# Fitting a helical minibinder to the loops of pseudoazurin

A protein surface made mostly of loops poses a mixed chemical problem. Nonpolar side chains lie beside charges and exposed backbone, so a binder must cover the greasy parts while replacing the water it strips from polar groups. The target here was such a surface on pseudoazurin, a copper-containing electron carrier from Alphaproteobacteria. All structures and binding effects below were computed, not measured.

Target sequence: MLTRRNFMFSVAAMAGTGSALACPAPASVGNAHSVLMLNAACGDPDTPNVFEPAILRIKPGDSVTFVPTDAGHNSASKRGMIPNGADAWNGAMDTNLTVEFPIPGIYGHICLPHYEWGMVGLIVVGNDLSNLHSVKKVRHPGSARKVFRSLLKELEA

Starting binder, 70 residues: MTEEEYEERLEELKERLREIEDGGSEVDFDDLKEEIFELFAEIPSAKDPAYEELLDFYEEMMDLKIELEE

The predicted pose of the binder on its target:
């Protein structure tokens, strides 16, 4: 009969929504770190399109993997917001991208489709803030301006 | 997509950006963004020089948006 078994099957088919209650967490294992690309902040569905963590602090030579936990995102280094001599990156949409960070300094990065909505982040390598002045000079569209300003103020705290 | 097809599509996007600069329509800007991401998806690798060229155009587009907001 189609009563409770269909309801349980329907509930099982929606198990993906139940899994959303278990927030995915970024990982750091030795010299390897991750940044999650999410449709909403963990525990705050009203904060859309985020990198988590928004600020990641690593050592020179560590690696970071940008993980497409939700669809519709990438990570690209923001022009003018990486140290001199550092390699830029531009990840394909919805792709795991691993980047190595041998050069200390502040690295700004953006999600290309959500940049003007404030999907941006910082990676700080070696606690080196020497390029902070240069990073602060970069102009941003829409909500990205205020989000980067807030993140950069946090580095000074 | 062939190199010639890519170049034609990119040139069309560049012309549309110039038209937006002249007219300033936000609807056209959003349509242009959608087309840019469709073109990104057709480039087989983010390491392809065409991908970097398209990213250069994306940056130009964002610079225009900053100027229009000021």
């Amino acid at each position: 009969m189609l009563t409770r078994r269909n309801f349980m099957f329907s509930v099982a088919a929606m198990a993906g929504t139940g899994s959303a209650l278990a927030c995915p967490a970024p990982a750091s294992v030795g010299n390897a770190h991750s940044v999650l690309m999410l449709n909403a902040a963990c525990g705050d569905p009203d904060t859309p399109n985020v990198f988590e963590p928004a600020i990641l602090r690593i050592k020179p030579g560590d690696s970071v993997t940008f993980v497409p936990t939700d669809a519709g995102h990438n990570s690209a280094s923001k022009r003018g917001m990486i140290p001199n001599g550092a390699d830029a990156w531009n990840g394909a949409m919805d792709t795991n991208l691993t980047v190595e960070f041998p050069i200390p300094g502040i690295y700004g990065h953006i999600c290309l489709p959500h940049y003007e909505w404030g999907m941006v982040g910082l990676i700080v390598v070696g606690n080196d803030l020497s390029n902070l002045h240069s990073v602060k000079k970069v102009r941003h569209p829409g909500s990205a301006r205020k989000v980067f300003r807030s993140l950069l103020k946090e580095l000074e705290a | 997509m062939t190199e010639e097809e890519y170049e034609e599509r990119l040139e069309e996007l560049k012309e549309r950006l110039r038209e937006i600069e002249d007219g300033g329509s936000e609807v056209d800007f959003d349509d242009l963004k959608e087309e840019i991401f469709e073109l990104f998806a057709e480039i087989p690798s983010a390491k392809d020089p065409a991908y970097e060229e398209l990213l250069d155009f994306y940056e130009e587009m964002m610079d225009l948006k900053i100027e229009l907001e000021e």

The binder faced the target with its second and third helices. Each design was made from the best one so far, called the parent, and was compared with it. All edits were to the binder.

## 1. L55H/K65Y

Compared with the starting binder, L55H/K65Y showed a predicted gain in affinity and became the parent. On helix 3, Leu55 had rested against the target's Asn90 and Leu112; His55 left Leu112 but hydrogen-bonded to Asn90, a natural partner for a polar ring. Tyr65 gave up the lysine's salt bridge to target Glu116 and stayed against Pro141. Either edit could have supplied the gain.

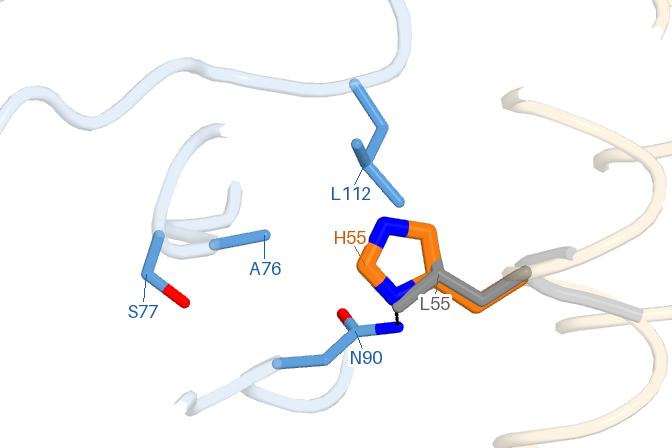
L55H is shown near target Ser77, Asn90 and Leu112, with the old side chain gray, the new one orange and target residues blue. In every panel, a dashed line is a polar contact in that particular model; only those that persist from model to model count as bonds in the text.

## 2. F40M/E60D

Applied to the parent, F40M/E60D was predicted to favor binding and was carried forward. Met40, on helix 2, touched target Leu112 as the phenylalanine had. On helix 3, Glu60 had lacked a stable partner, whereas the shorter Asp60 paired with target Arg79, replacing a bridge from binder Asp56. Binder His55 also traded its hydrogen bond to Asn90 for one to the target's Ser77 backbone.

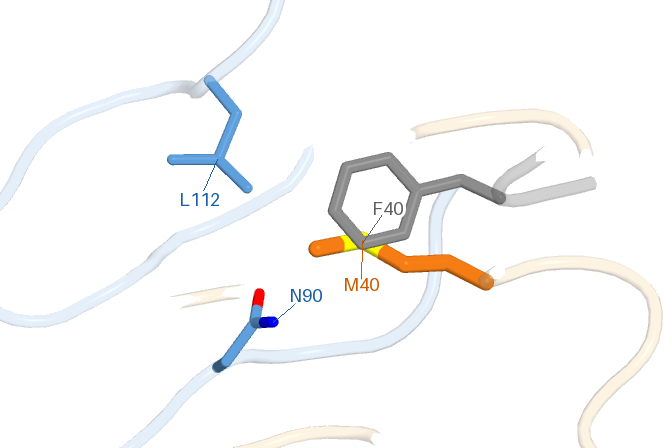
F40M is shown beside target Asn90 and Leu112.

## 3. H55M/Y58R

Against the parent, H55M/Y58R likely lost heavily on binding. No reliable binding arrangement emerged, so new contacts could not be read. In the parent, Tyr58 on helix 3 had covered target Leu112 and Tyr115 and hydrogen-bonded to the Leu112 backbone. Arginine may have suited that nonpolar patch poorly, and methionine could not reproduce His55's polar contact.

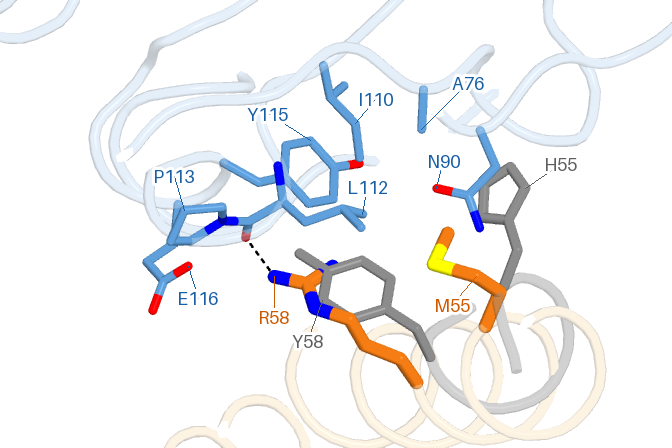
H55M/Y58R is shown with target Asn90, Leu112 and Tyr115.

## 4. K33R/E59R/E69D

The binder carrying K33R/E59R/E69D showed a large predicted loss of affinity, again without a trustworthy model of the complex. All three original residues had made salt bridges to the target: Lys33 to Glu116, Glu59 to Lys78 and Glu69 to Arg145. Reversing the charge at 59, beside Lys78 and Arg79, was the most suspect change, though it was not tested alone.

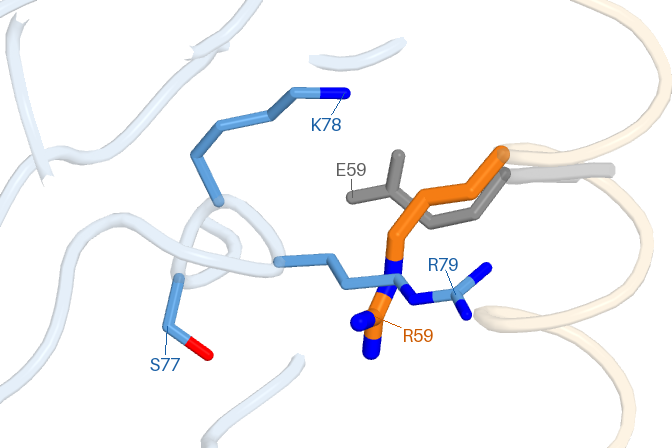
E59R is shown near target Ser77, Lys78 and Arg79.

## 5. D30N/H55N/Y58V

In the model, D30N/H55N/Y58V strongly disfavored binding. Asn30 removed a negative charge near target Glu116, and Asn55 hydrogen-bonded to Asn90 in place of histidine's Ala76 and Ser77 contacts. Val58 still touched target Leu112 but lost both the backbone hydrogen bond and Tyr115. A small side chain without a hydroxyl probably could not do the tyrosine's two jobs.

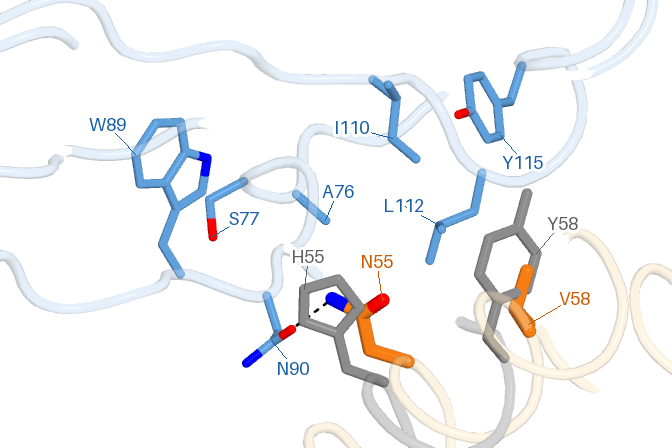
H55N/Y58V is shown with target Ser77, Asn90, Leu112 and Tyr115.

## 6. H55N/E59M/M61V

H55N/E59M/M61V likely lost to the parent by a wide margin. Asn55 again turned to target Asn90, and position 61 made no lasting contact with either side chain. Met59 lay against target Arg79 and Ile110 but gave up glutamate's bridge to Lys78 and its hydrogen bond to the Arg79 backbone. The new nonpolar contact apparently did not offset the combined losses.

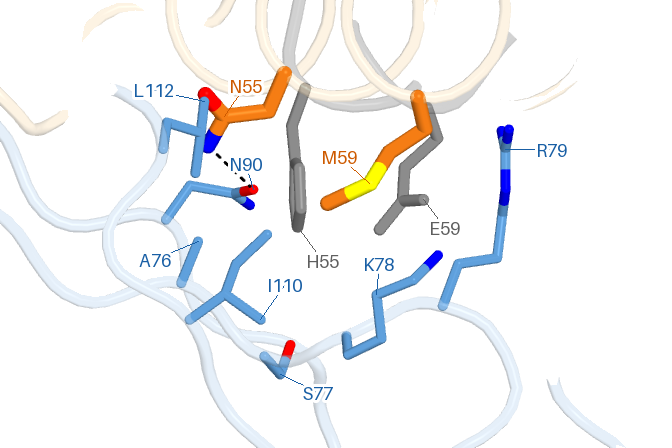
H55N/E59M is shown with target Lys78, Arg79, Asn90 and Ile110.

## 7. Y51R/Y58E/I66V

Relative to the parent, Y51R/Y58E/I66V showed a steep drop in computed affinity. Arg51 hydrogen-bonded to the target backbone at Asn90 and Gly91, where the tyrosine had packed on Asn90 and Ala92, and Val66 kept isoleucine's contacts. Glu58, however, only grazed target Leu112. Exchanging an aromatic ring for a charge at this nonpolar spot was the likeliest cost.

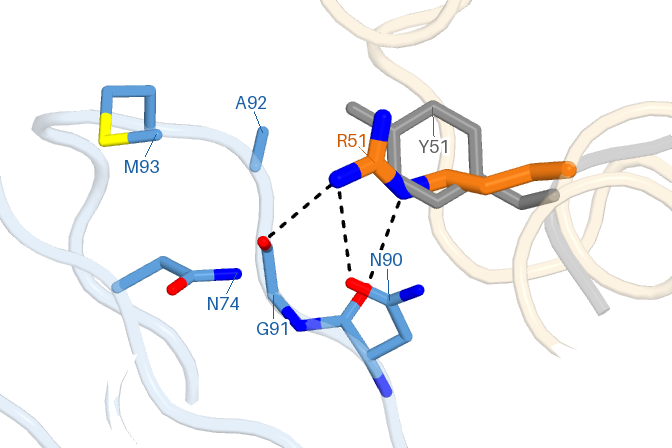
Y51R is shown beside target Asn90, Gly91 and Ala92.

## 8. K33Q/D60E

Applied to the parent, K33Q/D60E was expected to disfavor binding. Neutral Gln33, on helix 2, could not maintain the salt bridge to target Glu116. Glu60 kept its charge but scarcely met target Arg79, suggesting that side-chain length mattered to this ion pair.

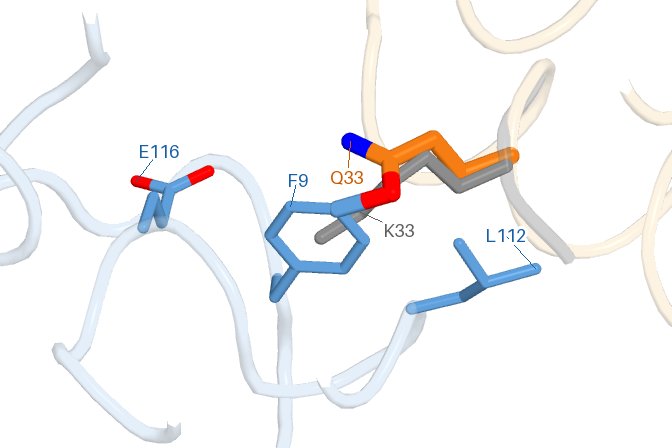
K33Q is shown near target Leu112 and Glu116, with the old binder laid onto the new pose.

## 9. D30N/E59I/Y65F

Against the parent, D30N/E59I/Y65F likely lost a great deal of affinity. Asn30 again removed the like charge near target Glu116, and Phe65 sat on Pro141 as the tyrosine had. Ile59 retained only packing against target Arg79. With no carboxylate it left Lys78 without this partner, which plausibly drove the loss.

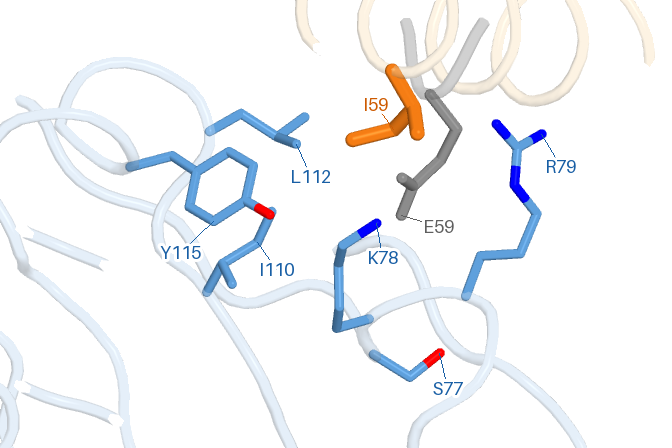
E59I is shown with target Lys78, Arg79 and Ile110.

## 10. D30V/F37I/E70Q

The binder carrying D30V/F37I/E70Q showed a gain in predicted affinity and became the parent. On helix 2, Val30 removed the acid near target Glu116, and Ile37 preserved phenylalanine's packing on Leu112 and Pro113. Binder Lys33 settled against target Pro113 and Glu116, while His55 left Ala76 and Ser77. The terminal Gln70 only brushed target Arg139. Relieved repulsion may have helped, but D30N had appeared in two losing designs, so removing that charge guaranteed nothing.

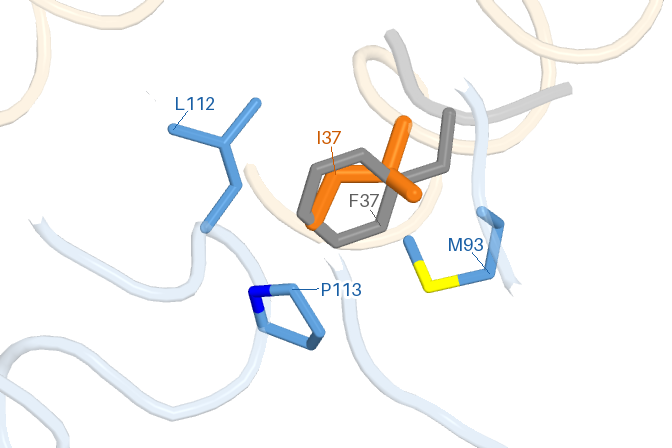
F37I is shown with target Met93, Leu112 and Pro113.

## 11. V27A/A46P/E52I

V27A/A46P/E52I favored binding in the calculation and was kept. Positions 27 and 52 had no persistent target contact before or after. Pro46, in the loop between helices 2 and 3, lightly touched target Ala92 as well as Asn90, which the alanine had already skimmed. These contacts did not explain the gain.

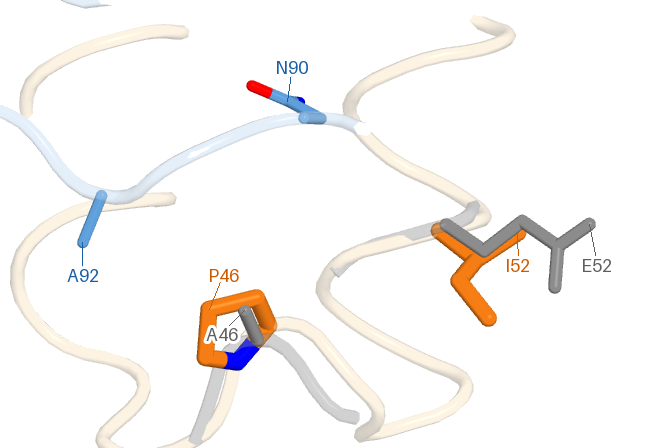
A46P/E52I is shown near target Asn90 and Ala92.

## 12. K33L/E59S

Against this parent, K33L/E59S likely lost heavily on binding. Lys33 had bridged to target Glu116 and hydrogen-bonded to the Pro113 backbone, whereas Leu33 held no contact. Ser59 still touched target Arg79 but lost the Lys78 bridge and the backbone hydrogen bond. The binder shifted on the target, perhaps because both helices had lost a charged anchor.

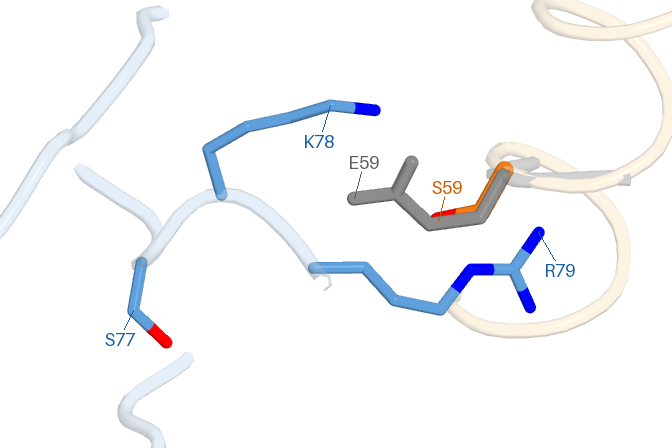
E59S is shown beside target Ser77, Lys78 and Arg79.

## 13. Y58D/E69K

Compared with the parent, Y58D/E69K showed a large loss of modelled affinity. Asp58 hardly reached target Leu112 and abandoned Tyr115, much as glutamate had. Near the end of helix 3, Lys69 lost the hydrogen bond that Glu69 had made to the target's Gly142 backbone. Both changes removed contacts, so their costs could not be separated.

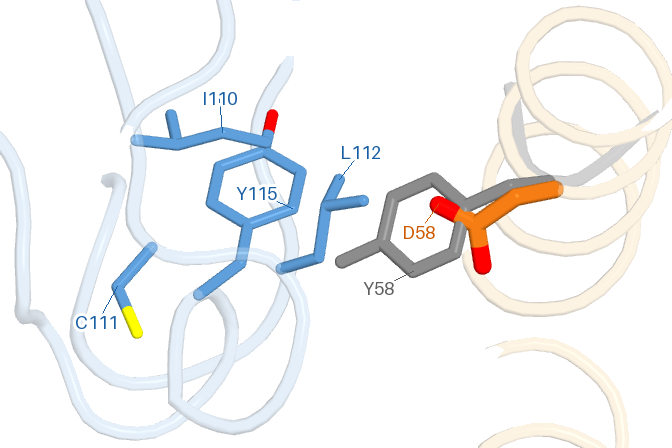
Y58D is shown with target Ile110, Leu112 and Tyr115.

## 14. I37L/I66V/L68I

Applied to the parent, I37L/I66V/L68I was predicted to be about binding-neutral and was not adopted. Leu37 still packed on target Leu112 and Pro113, Val66 still met Arg139, His140 and Pro141, and position 68 stayed out of contact. These positions seemed to tolerate modest changes in aliphatic shape.

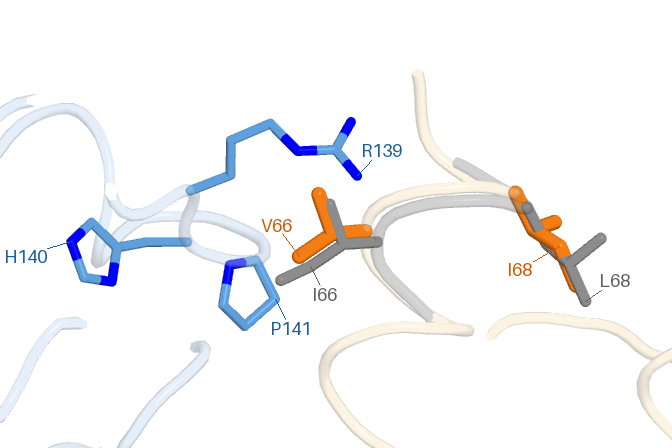
I66V/L68I is shown near target Arg139, His140 and Pro141.

## 15. E59M/I66V

E59M/I66V likely lost to the parent on binding. Met59 touched target Arg79 and Ile110 and made a backbone hydrogen bond with Arg79, but had no bridge to Lys78, which paired with binder Asp63 instead. Val66 kept its contacts and had been tolerated in design 14, so the missing charge at 59 was the more probable cause.

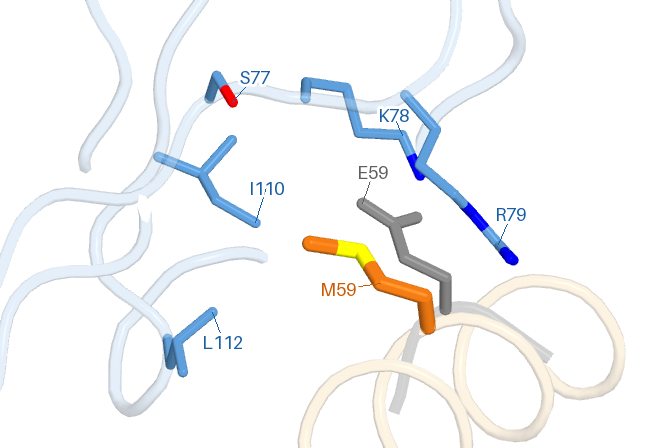
E59M is shown with target Lys78, Arg79 and Ile110.

## 16. I37F/Y58L

The binder carrying I37F/Y58L showed a large predicted fall in affinity. Phe37 restored the starting residue and still covered target Leu112 and Pro113. Leu58 also touched Leu112 but lost Tyr115 and the backbone hydrogen bond. As with valine, nonpolar character alone appeared insufficient at 58.

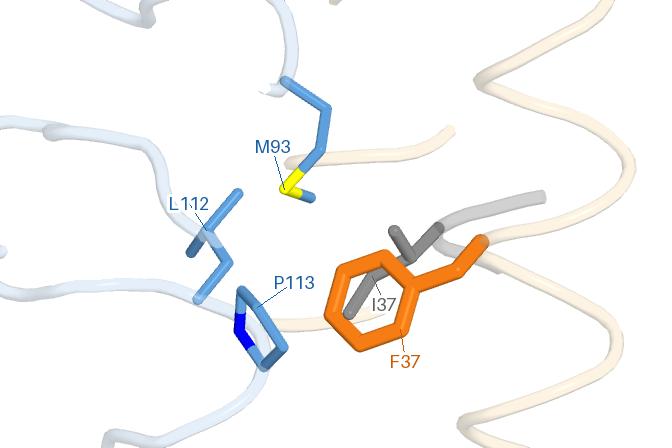
I37F is shown with target Met93, Leu112 and Pro113.

## 17. L54A/D60E

In the model, L54A/D60E strongly disfavored binding. Glu60 again failed to hold the salt bridge that aspartate had made with target Arg79. Position 54 had no steady target contact either way, yet binder Met40 and His55 lost their packing on the target. Shrinking Leu54 may have disturbed the binder's own helix packing.

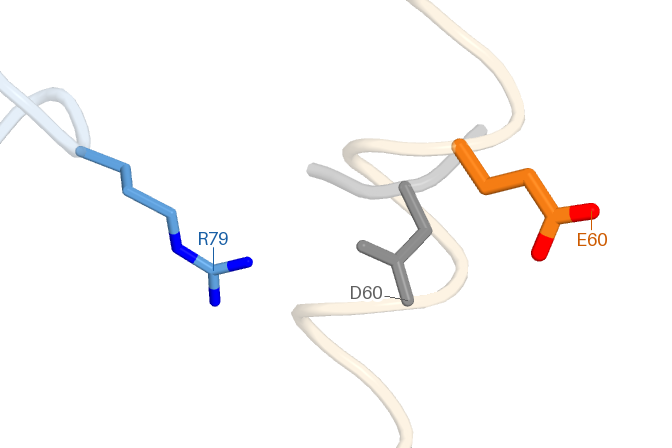
D60E is shown beside target Arg79.

## 18. E59M/E67D

Against the parent, E59M/E67D likely lost on binding. Asp67 preserved glutamate's salt bridge to target Arg139. Met59 stayed against target Lys78 and Arg79 but without the salt bridge or backbone hydrogen bond, which again pointed to the carboxylate as the useful feature.

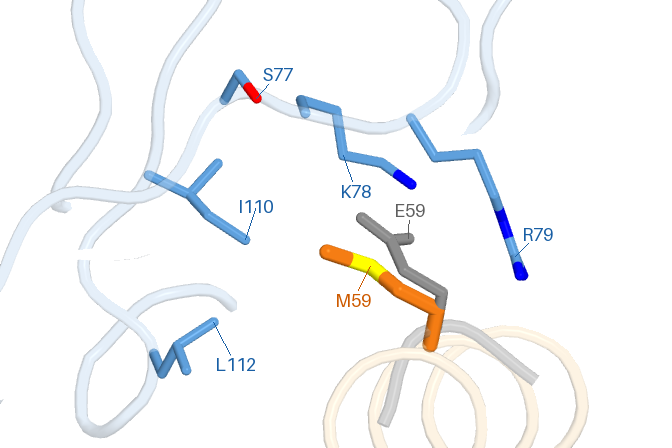
E59M is shown near target Ser77, Lys78 and Arg79.

## The resulting complex

The best binder was design 11, which accumulated V27A/D30V/F37I/F40M/A46P/E52I/L55H/E60D/K65Y/E70Q. It was predicted to bind far better than the starting sequence, with a confidently modelled interface.

Final sequence: MTEEEYEERLEELKERLREIEDGGSEADFVDLKEEIIELMAEIPSPKDPAYIELHDFYEDMMDLYIELEQ

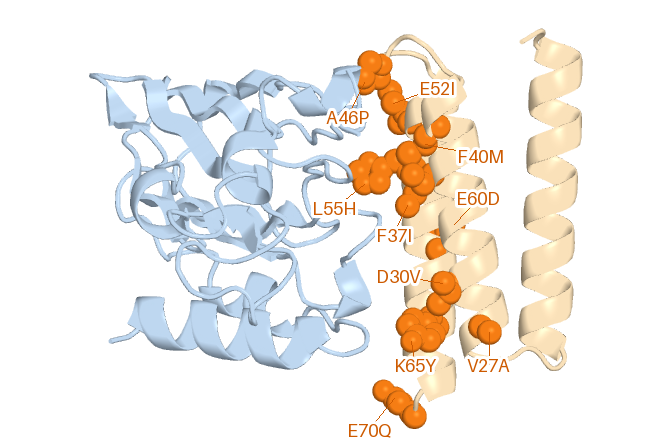
The whole final complex is shown with the target pale blue, the binder pale orange and side chains that differ from the start as orange spheres.

## What the predictions favored

The predictions favored a nonpolar center with matched charges around it. Binder Tyr58 supplied both a ring against target Leu112 and Tyr115 and a backbone hydrogen bond, and every design replacing it fared far worse. Isoleucine or leucine at 37 and methionine at 40 completed the cover over Leu112. Binder Met62, Tyr65 and a branched aliphatic residue at 66 surrounded target Pro141.

At the edges, the models favored binder Glu59 against target Lys78, the short Asp60 against Arg79, and Lys33 against Glu116. Binder Asp63 and Glu67 added bridges to Arg79 and Arg139, while Glu69 held the Gly142 backbone. The polar rings of binder Tyr51 and His55 met the target's Asn90 loop.

The changes to avoid were charged or aliphatic residues at 58, loss of the acid at 59, lengthening at 60 and neutral residues at 33. An acid at 30 and a small residue at 54 were weaker suspects. Because edits always came in groups, these preferences remained inferences, firmest where several designs agreed.